The surface this nanobody covers is a largely hydrophobic patch formed by a helix, neighbouring loops and an exposed strand edge. It belongs to a ribonucleoprotein from Candidatus Bathyarchaeota archaeon.

Target sequence: MSSGVKPMNVLAKLRNSRVKIRLKNNAEYSGVIVSCDTYMNLLLDDAEEYRDGEPKVNYGRIFIRGSNILYISFEA

Starting nanobody: QWQLVESGGGLVQAGGSLRLSCTASGFWVSELMVGWYRQTAGNEREWVAFIMPNHVLVYADSVKGRFTISRDNAKNTVYLQMNSLKPEDTAVYYCAAVNPYVPGKPDYWGQGTPVTVSS

In silico complex, binder last:
């Protein structure tokens, strides 16, 4: 029985989604993914750095290399 | 030939924990995007968490901090550790895999393992 859901669809949903990203160095960012490849290299717009759980600095558009990412959380 | 088999579901009280397992045969989980999806009655399947071949983890916001996905390549198995379970986590949980690097490759789904969280 097909649900109509394809596993690859989640990668497409990353584009234009607001996310929180934890890096392996414990830095945390939120922002909107402008682009994402299959290696999880991200171009993040409206990027806001969090320090101690509070937003501190908005860097605008930044690039994040997938190898530096620990995890990503979608914000619905 | 190619299979995913889930196990570990069951009945658990709110606040409790379960660990789901997804064991693959016919392919290596280390080469695929592997994830967990869940479905409640009357709704579409929703993604829960996935792990990329390069180890990046992605979580739905509703489960972050409570659920942890992991991969044991030696056992060709992906796990979902579910802690602090809530009644709204009640669903049939499905494991799914796809090659993220080759367009048009088929995806694969397990048969599902039911999880019921009682209040």
């Amino acid at each position: 029985m097909s649900s109509g859901v394809k596993p690859m669809n989640v990668l497409a949903k990353l584009r234009n989604s607001r996310v929180k990203i934890r890096l392996k160095n414990n830095a945390e960012y939120s922002g909107v993914i402008v682009s994402c490849d299959t290696y999880m290299n991200l171009l993040l717009d409206d990027a806001e750095e969090y320090r101690d759980g509070e937003p501190k600095v908005n860097y605008g558009r930044i690039f994040i290399r997938g190898s530096n990412i620990l995890y990503i959380s979608f914000e619905a | 030939q190619w299979q995913l088999v889930e196990s570990g579901g069951g009945l658990v009280q709110a606040g409790g924990s379960l660990r789901l397992s997804c064991t693959a045969s016919g392919f290596w989980v280390s080469e695929l995007m592997v994830g967990w999806y869940r479905q409640t009655a009357g709704n579409e399947r929703e993604w829960v968490a996935f792990i990329m071949p390069n180890h990046v983890l992605v979580y739905a916001d509703s489960v972050k901090g409570r659920f942890t996905i992991s991969r044991d390549n030696a056992k060709n198995t992906v796990y979902l550790q579910m802690n602090s379970l809530k009644p709204e986590d009640t669903a049939v949980y499905y494991c799914a895999a796809v090659n993220p690097y080759v367009p048009g490759k088929p995806d694969y789904w397990g048969q599902g393992t039911p999880v019921t969280v009682s209040s």

The binder's CDR2 runs along target residues L70 to F74, while its CDRs and framework surround target P7, M8, V10 and L11 on the helix. All structures and changes in binding described here are computed, and none is confirmed by measurement. Each variant is compared with the parent, the best design up to that point.

What does V58->Y do in CDR2? It is predicted to weaken binding greatly. The valine rests against target I72 and F74, and with tyrosine the complex cannot be modelled reliably. An aromatic ring may be too bulky for this space.

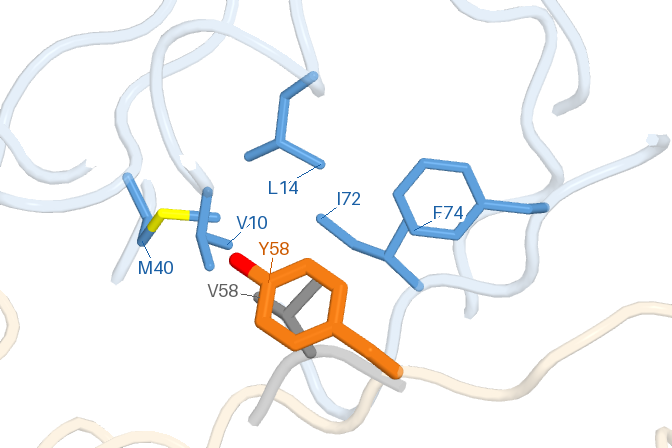
V58->Y near target I72 and F74, with the old side chain gray, the new one orange and target residues blue. These views use one predicted model apiece and draw its polar contacts as dashes; the text follows the consensus of the predictions, so the two can differ.

How does the neighbouring replacement L57->I fare? It is predicted to be beneficial. Both residues make backbone hydrogen bonds to target L70 and I72 and lie against target Y71. Elsewhere, binder Y37 reaches target V10, binder D61 reaches target A76, and binder K64 hydrogen-bonds to the target F74 backbone. Beta-branched isoleucine favors strands and may steady this pairing. This variant becomes the parent.

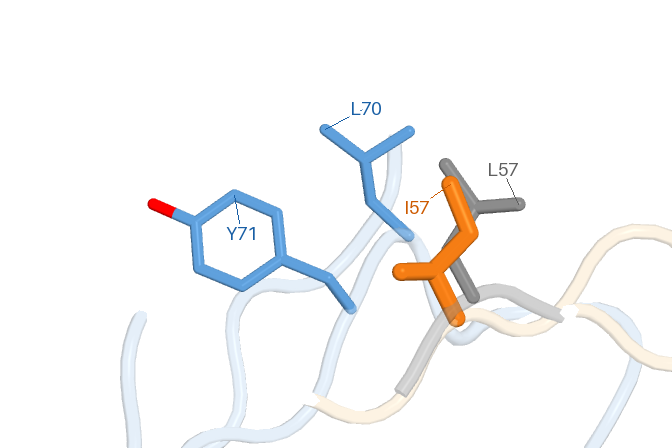
L57->I beside target L70 and Y71.

Further along CDR2, what comes of Y59->R? Predicted affinity decreases. Arginine keeps the contact with target Y71 and the backbone bond to target I72, and adds a hydrogen bond to target S73. However, the contacts gained with the isoleucine disappear and binder K64 sits near the like-charged target K20, which may outweigh the new bond.

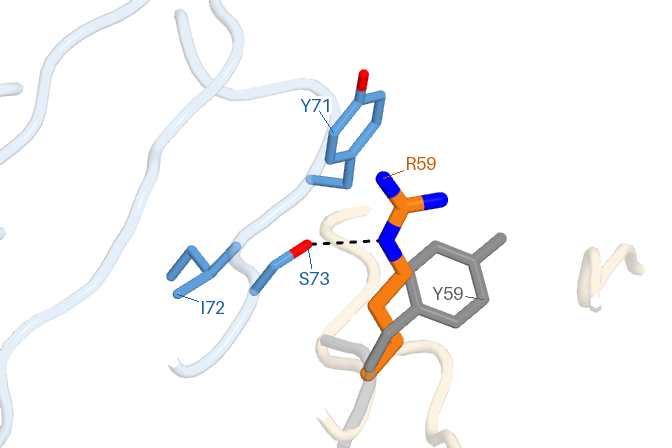
Y59->R with target Y71, I72 and S73.

What if Y59->F is paired with Y101->N in CDR3? The pair is predicted to be strongly deleterious. In the parent, binder Y59 lies on target Y71, and binder Y101 on target T38 and Y39. The variant yields no dependable bound structure, so the contacts cannot show which replacement is responsible.

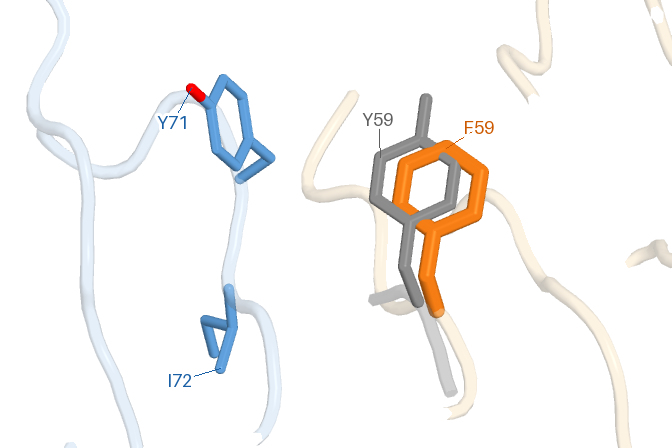
Y59->F laid onto the parent's pose, beside target Y71 and I72.

What is the effect of F50->V, where CDR2 faces the helix? It is expected to hurt. Phenylalanine spans target V10 and L11, whereas valine reaches only V10. Other contacts shift, with binder M33 gaining target P7 and M8 and binder W109 losing target V5. The smaller side chain probably covers the hydrophobic helix face less well.

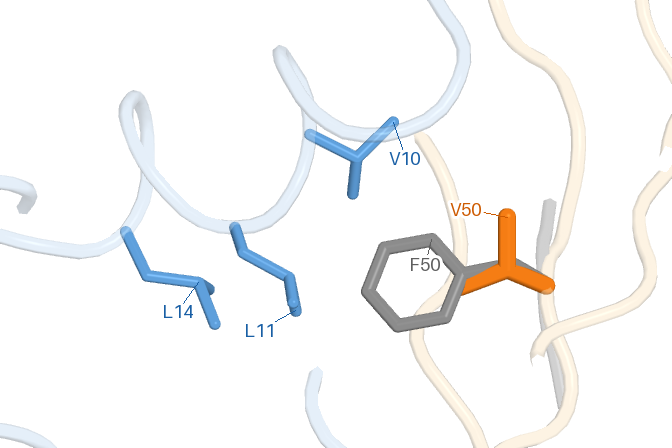
F50->V facing target V10, L11 and L14.

How do Y59->N and the CDR3 replacement P100->T perform together? Their predicted effect is strongly negative. They remove the aromatic ring beside target Y71 and the proline against target M8, and the binder can no longer be placed with confidence. Small polar groups may suit these nonpolar contacts poorly, though neither replacement is tested alone.

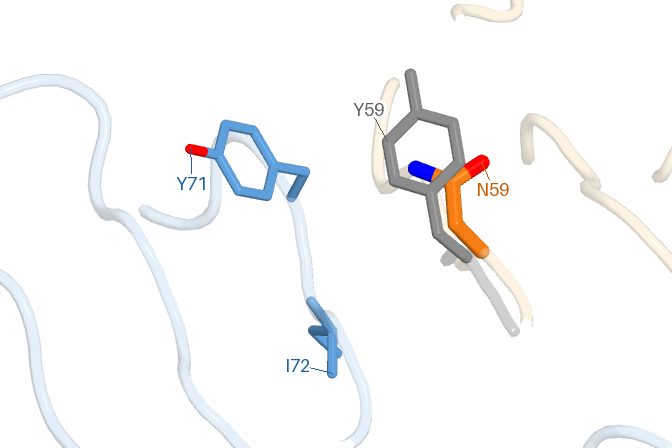
Y59->N superimposed on the parent's pose, near target Y71 and I72.

Does Y101->F, which removes a hydroxyl from CDR3, make a difference? Predicted affinity decreases sharply. Phenylalanine could in principle lie against target T38 and Y39 as tyrosine does, yet no trustworthy complex emerges. The hydroxyl appears to matter, but the parent's contacts do not reveal why.

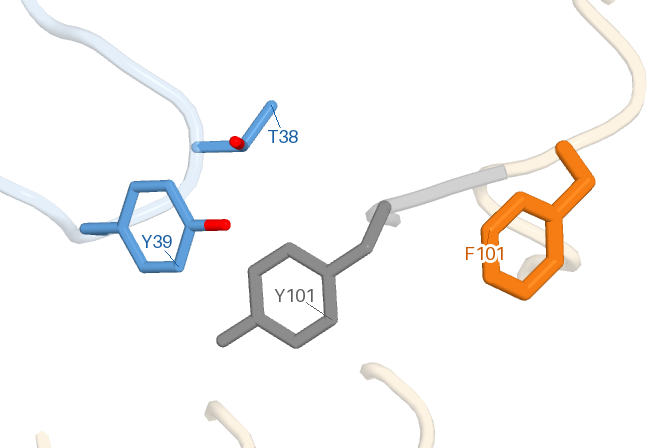
Y101->F placed on the parent's pose, with target T38 and Y39.

What happens with V58->G? It is expected to hurt considerably. Valine contacts target I72 and F74, while glycine only grazes I72. Binder F50 picks up target M40, but binder K64 loses its bond to the target F74 backbone. Removing the side chain probably leaves a gap and may loosen the strand.

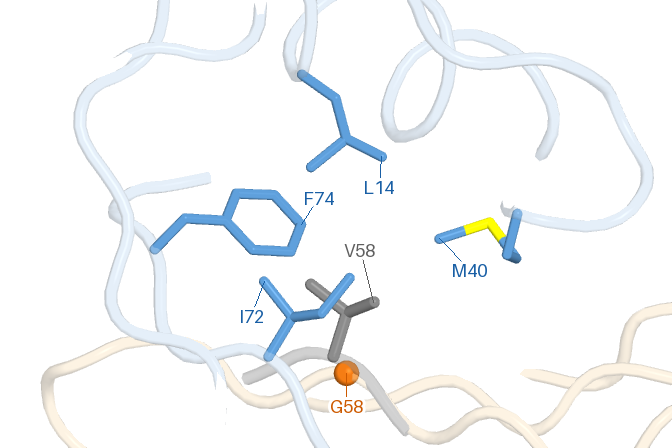
V58->G among target L14, M40, I72 and F74.

How about M52->L with I57->L, both in CDR2? This variant is predicted to weaken binding markedly. Methionine bridges target L11 and M40, but leucine touches only M40. Binder position 57 keeps its strand pairing, although the contacts gained elsewhere with isoleucine vanish. Undoing that earlier replacement likely explains part of the loss, and the shorter reach at position 52 may add to it.

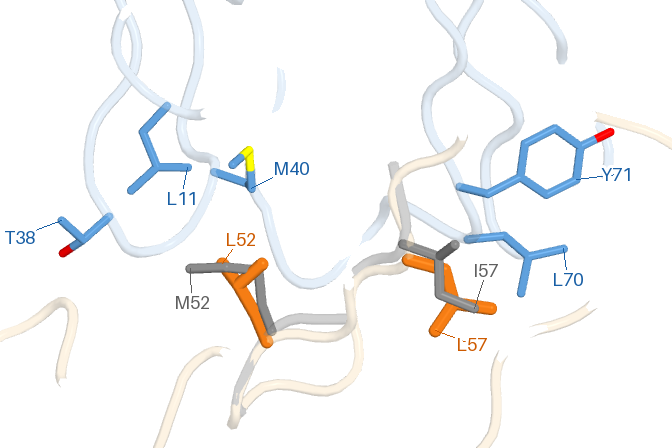
M52->L and I57->L with target L11, M40, L70 and Y71.

What follows from combining F50->W and P100->L? The combination is predicted to be highly deleterious. The parent's F50 meets target V10 and L11 and its P100 meets target M8, but the variant's placement is uncertain. Tryptophan might crowd the helix, or losing proline might relax CDR3, and the two cannot be separated here.

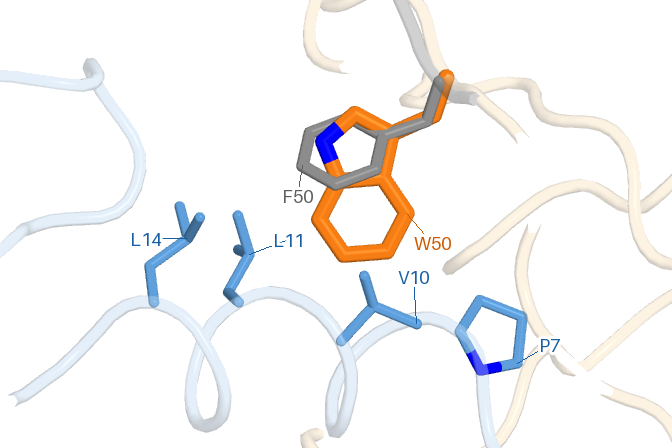
F50->W overlaid on the parent's pose, near target P7, V10, L11 and L14.

How does CDR3 respond to Y101->R? The predicted effect is large and negative. A flexible, charged side chain replaces the ring lying on target T38 and Y39, and no reliable binding mode is found. Together with the phenylalanine result, this suggests a preference for tyrosine itself.

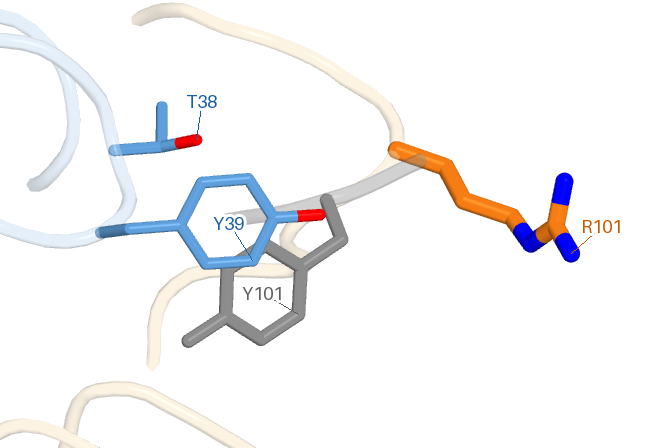
Y101->R laid onto the parent's pose, beside target T38 and Y39.

And P100->E, one position earlier? It is predicted to weaken binding severely. Proline contacts the nonpolar target M8, while the glutamate variant has no dependable pose to inspect. Placing a charge there, losing proline's rigidity, or both could be the cause.

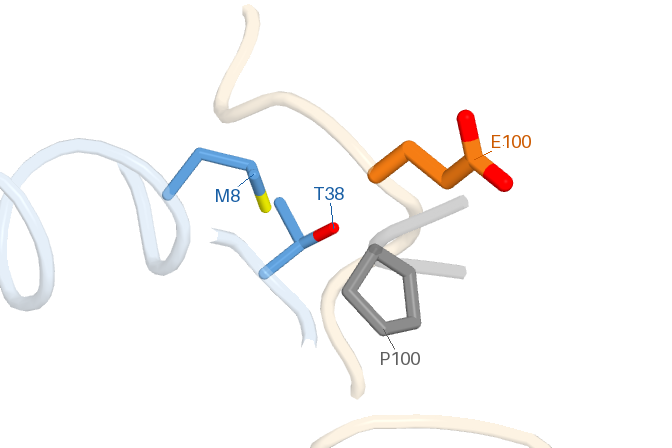
P100->E set on the parent's pose, near target M8 and T38.

What does V58->L do alongside Y101->G? Predicted affinity decreases steeply. The pair enlarges the side chain facing target I72 and F74 and removes the ring covering target T38 and Y39. The resulting complex is too uncertain to interpret, though the other results at binder position 101 make the glycine a suspect.

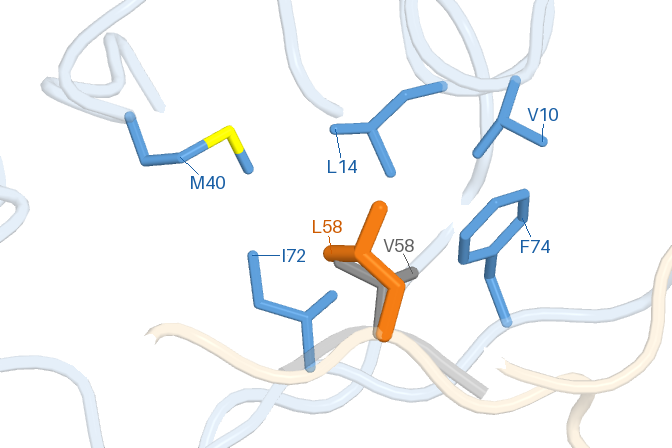
V58->L with target V10, L14, M40, I72 and F74.

What about H55->G in CDR2 with K105->A in CDR3? Together they are expected to help. Binder position 55 only brushes target L70 before and after, and position 105 has no lasting target contact. Binder D107 gains a salt bridge to target K6 and binder M33 reaches target P7, while binder Y37 loses target V10. Glycine may ease a turn, or removing lysine may free D107, but neither is isolated. Both replacements pass into the new parent.

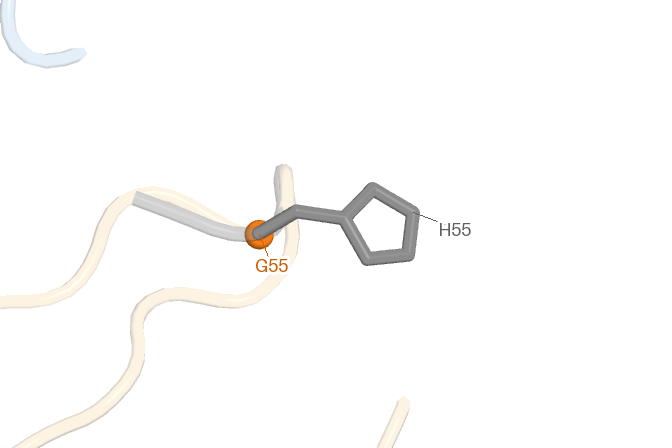
H55->G, with no target residue close enough to be drawn.

On this parent, how does V58->L behave alone? It is predicted to strengthen binding. Valine here touches target L14, I72 and F74, whereas leucine keeps only I72, so the direct contacts do not explain the gain. The binder may settle differently against the helix: its M33 gains target V10, its Y37 hydrogen-bonds to the target K6 backbone, and its F50 trades target L11 for P7. The result also points to Y101->G as the liability in the earlier pair, although the parents differ. Leucine is carried forward.

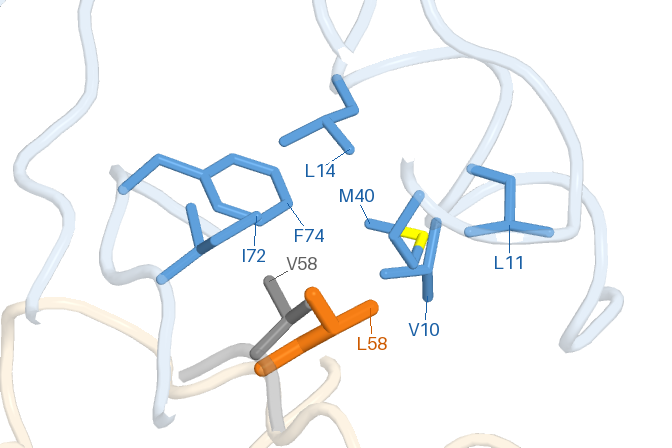
V58->L surrounded by target V10, L11, L14, M40, I72 and F74.

Does G55->L change anything? It is predicted to be deleterious. Leucine, like glycine, scarcely reaches target L70, so the contacts offer no explanation. The loop may prefer glycine's backbone freedom, and the parent is retained.

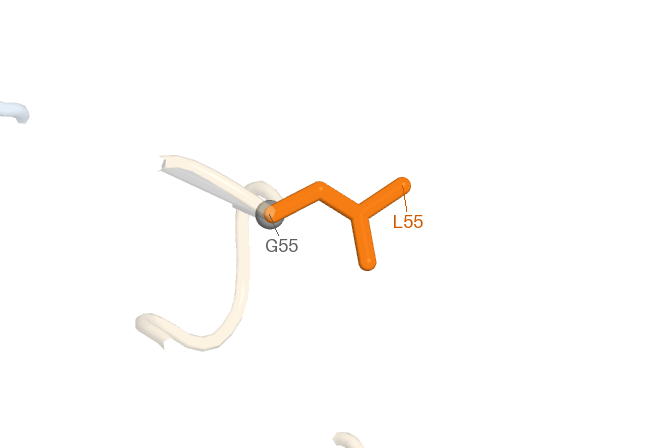
G55->L, with no target residue near enough to show.

The best design overall carries H55->G, L57->I, V58->L and K105->A. Its interface is modelled with confidence, and it is predicted to bind far better than the starting nanobody.

Final sequence: QWQLVESGGGLVQAGGSLRLSCTASGFWVSELMVGWYRQTAGNEREWVAFIMPNGVILYADSVKGRFTISRDNAKNTVYLQMNSLKPEDTAVYYCAAVNPYVPGAPDYWGQGTPVTVSS

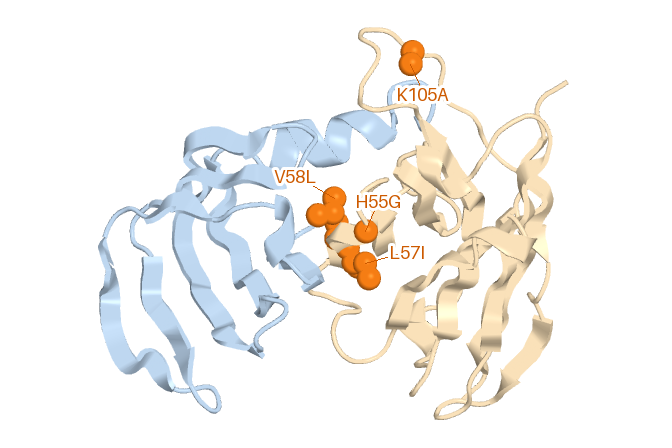
The final complex, with the target pale blue, the binder pale orange and side chains that differ from the start as orange spheres.

The predictions favor a binder whose positions 57 and 59 pair with the target backbone at L70, I72 and F74. Along that binder strand, they prefer isoleucine at 57, tyrosine at 59 and a medium aliphatic side chain at 58, where leucine leads valine and both glycine and tyrosine fare badly. Facing the helix and target M40, they favor the hydrophobic reach of binder F50 and probably M52. In CDR3, they favor keeping P100, along with Y101 against target T38 and Y39, where even phenylalanine is a poor substitute. Glycine at binder position 55 is preferred to leucine, while alanine at 105 is supported only as its partner. They argue against shrinking binder position 50 to valine and against the charged replacements tried at 59, 100 and 101.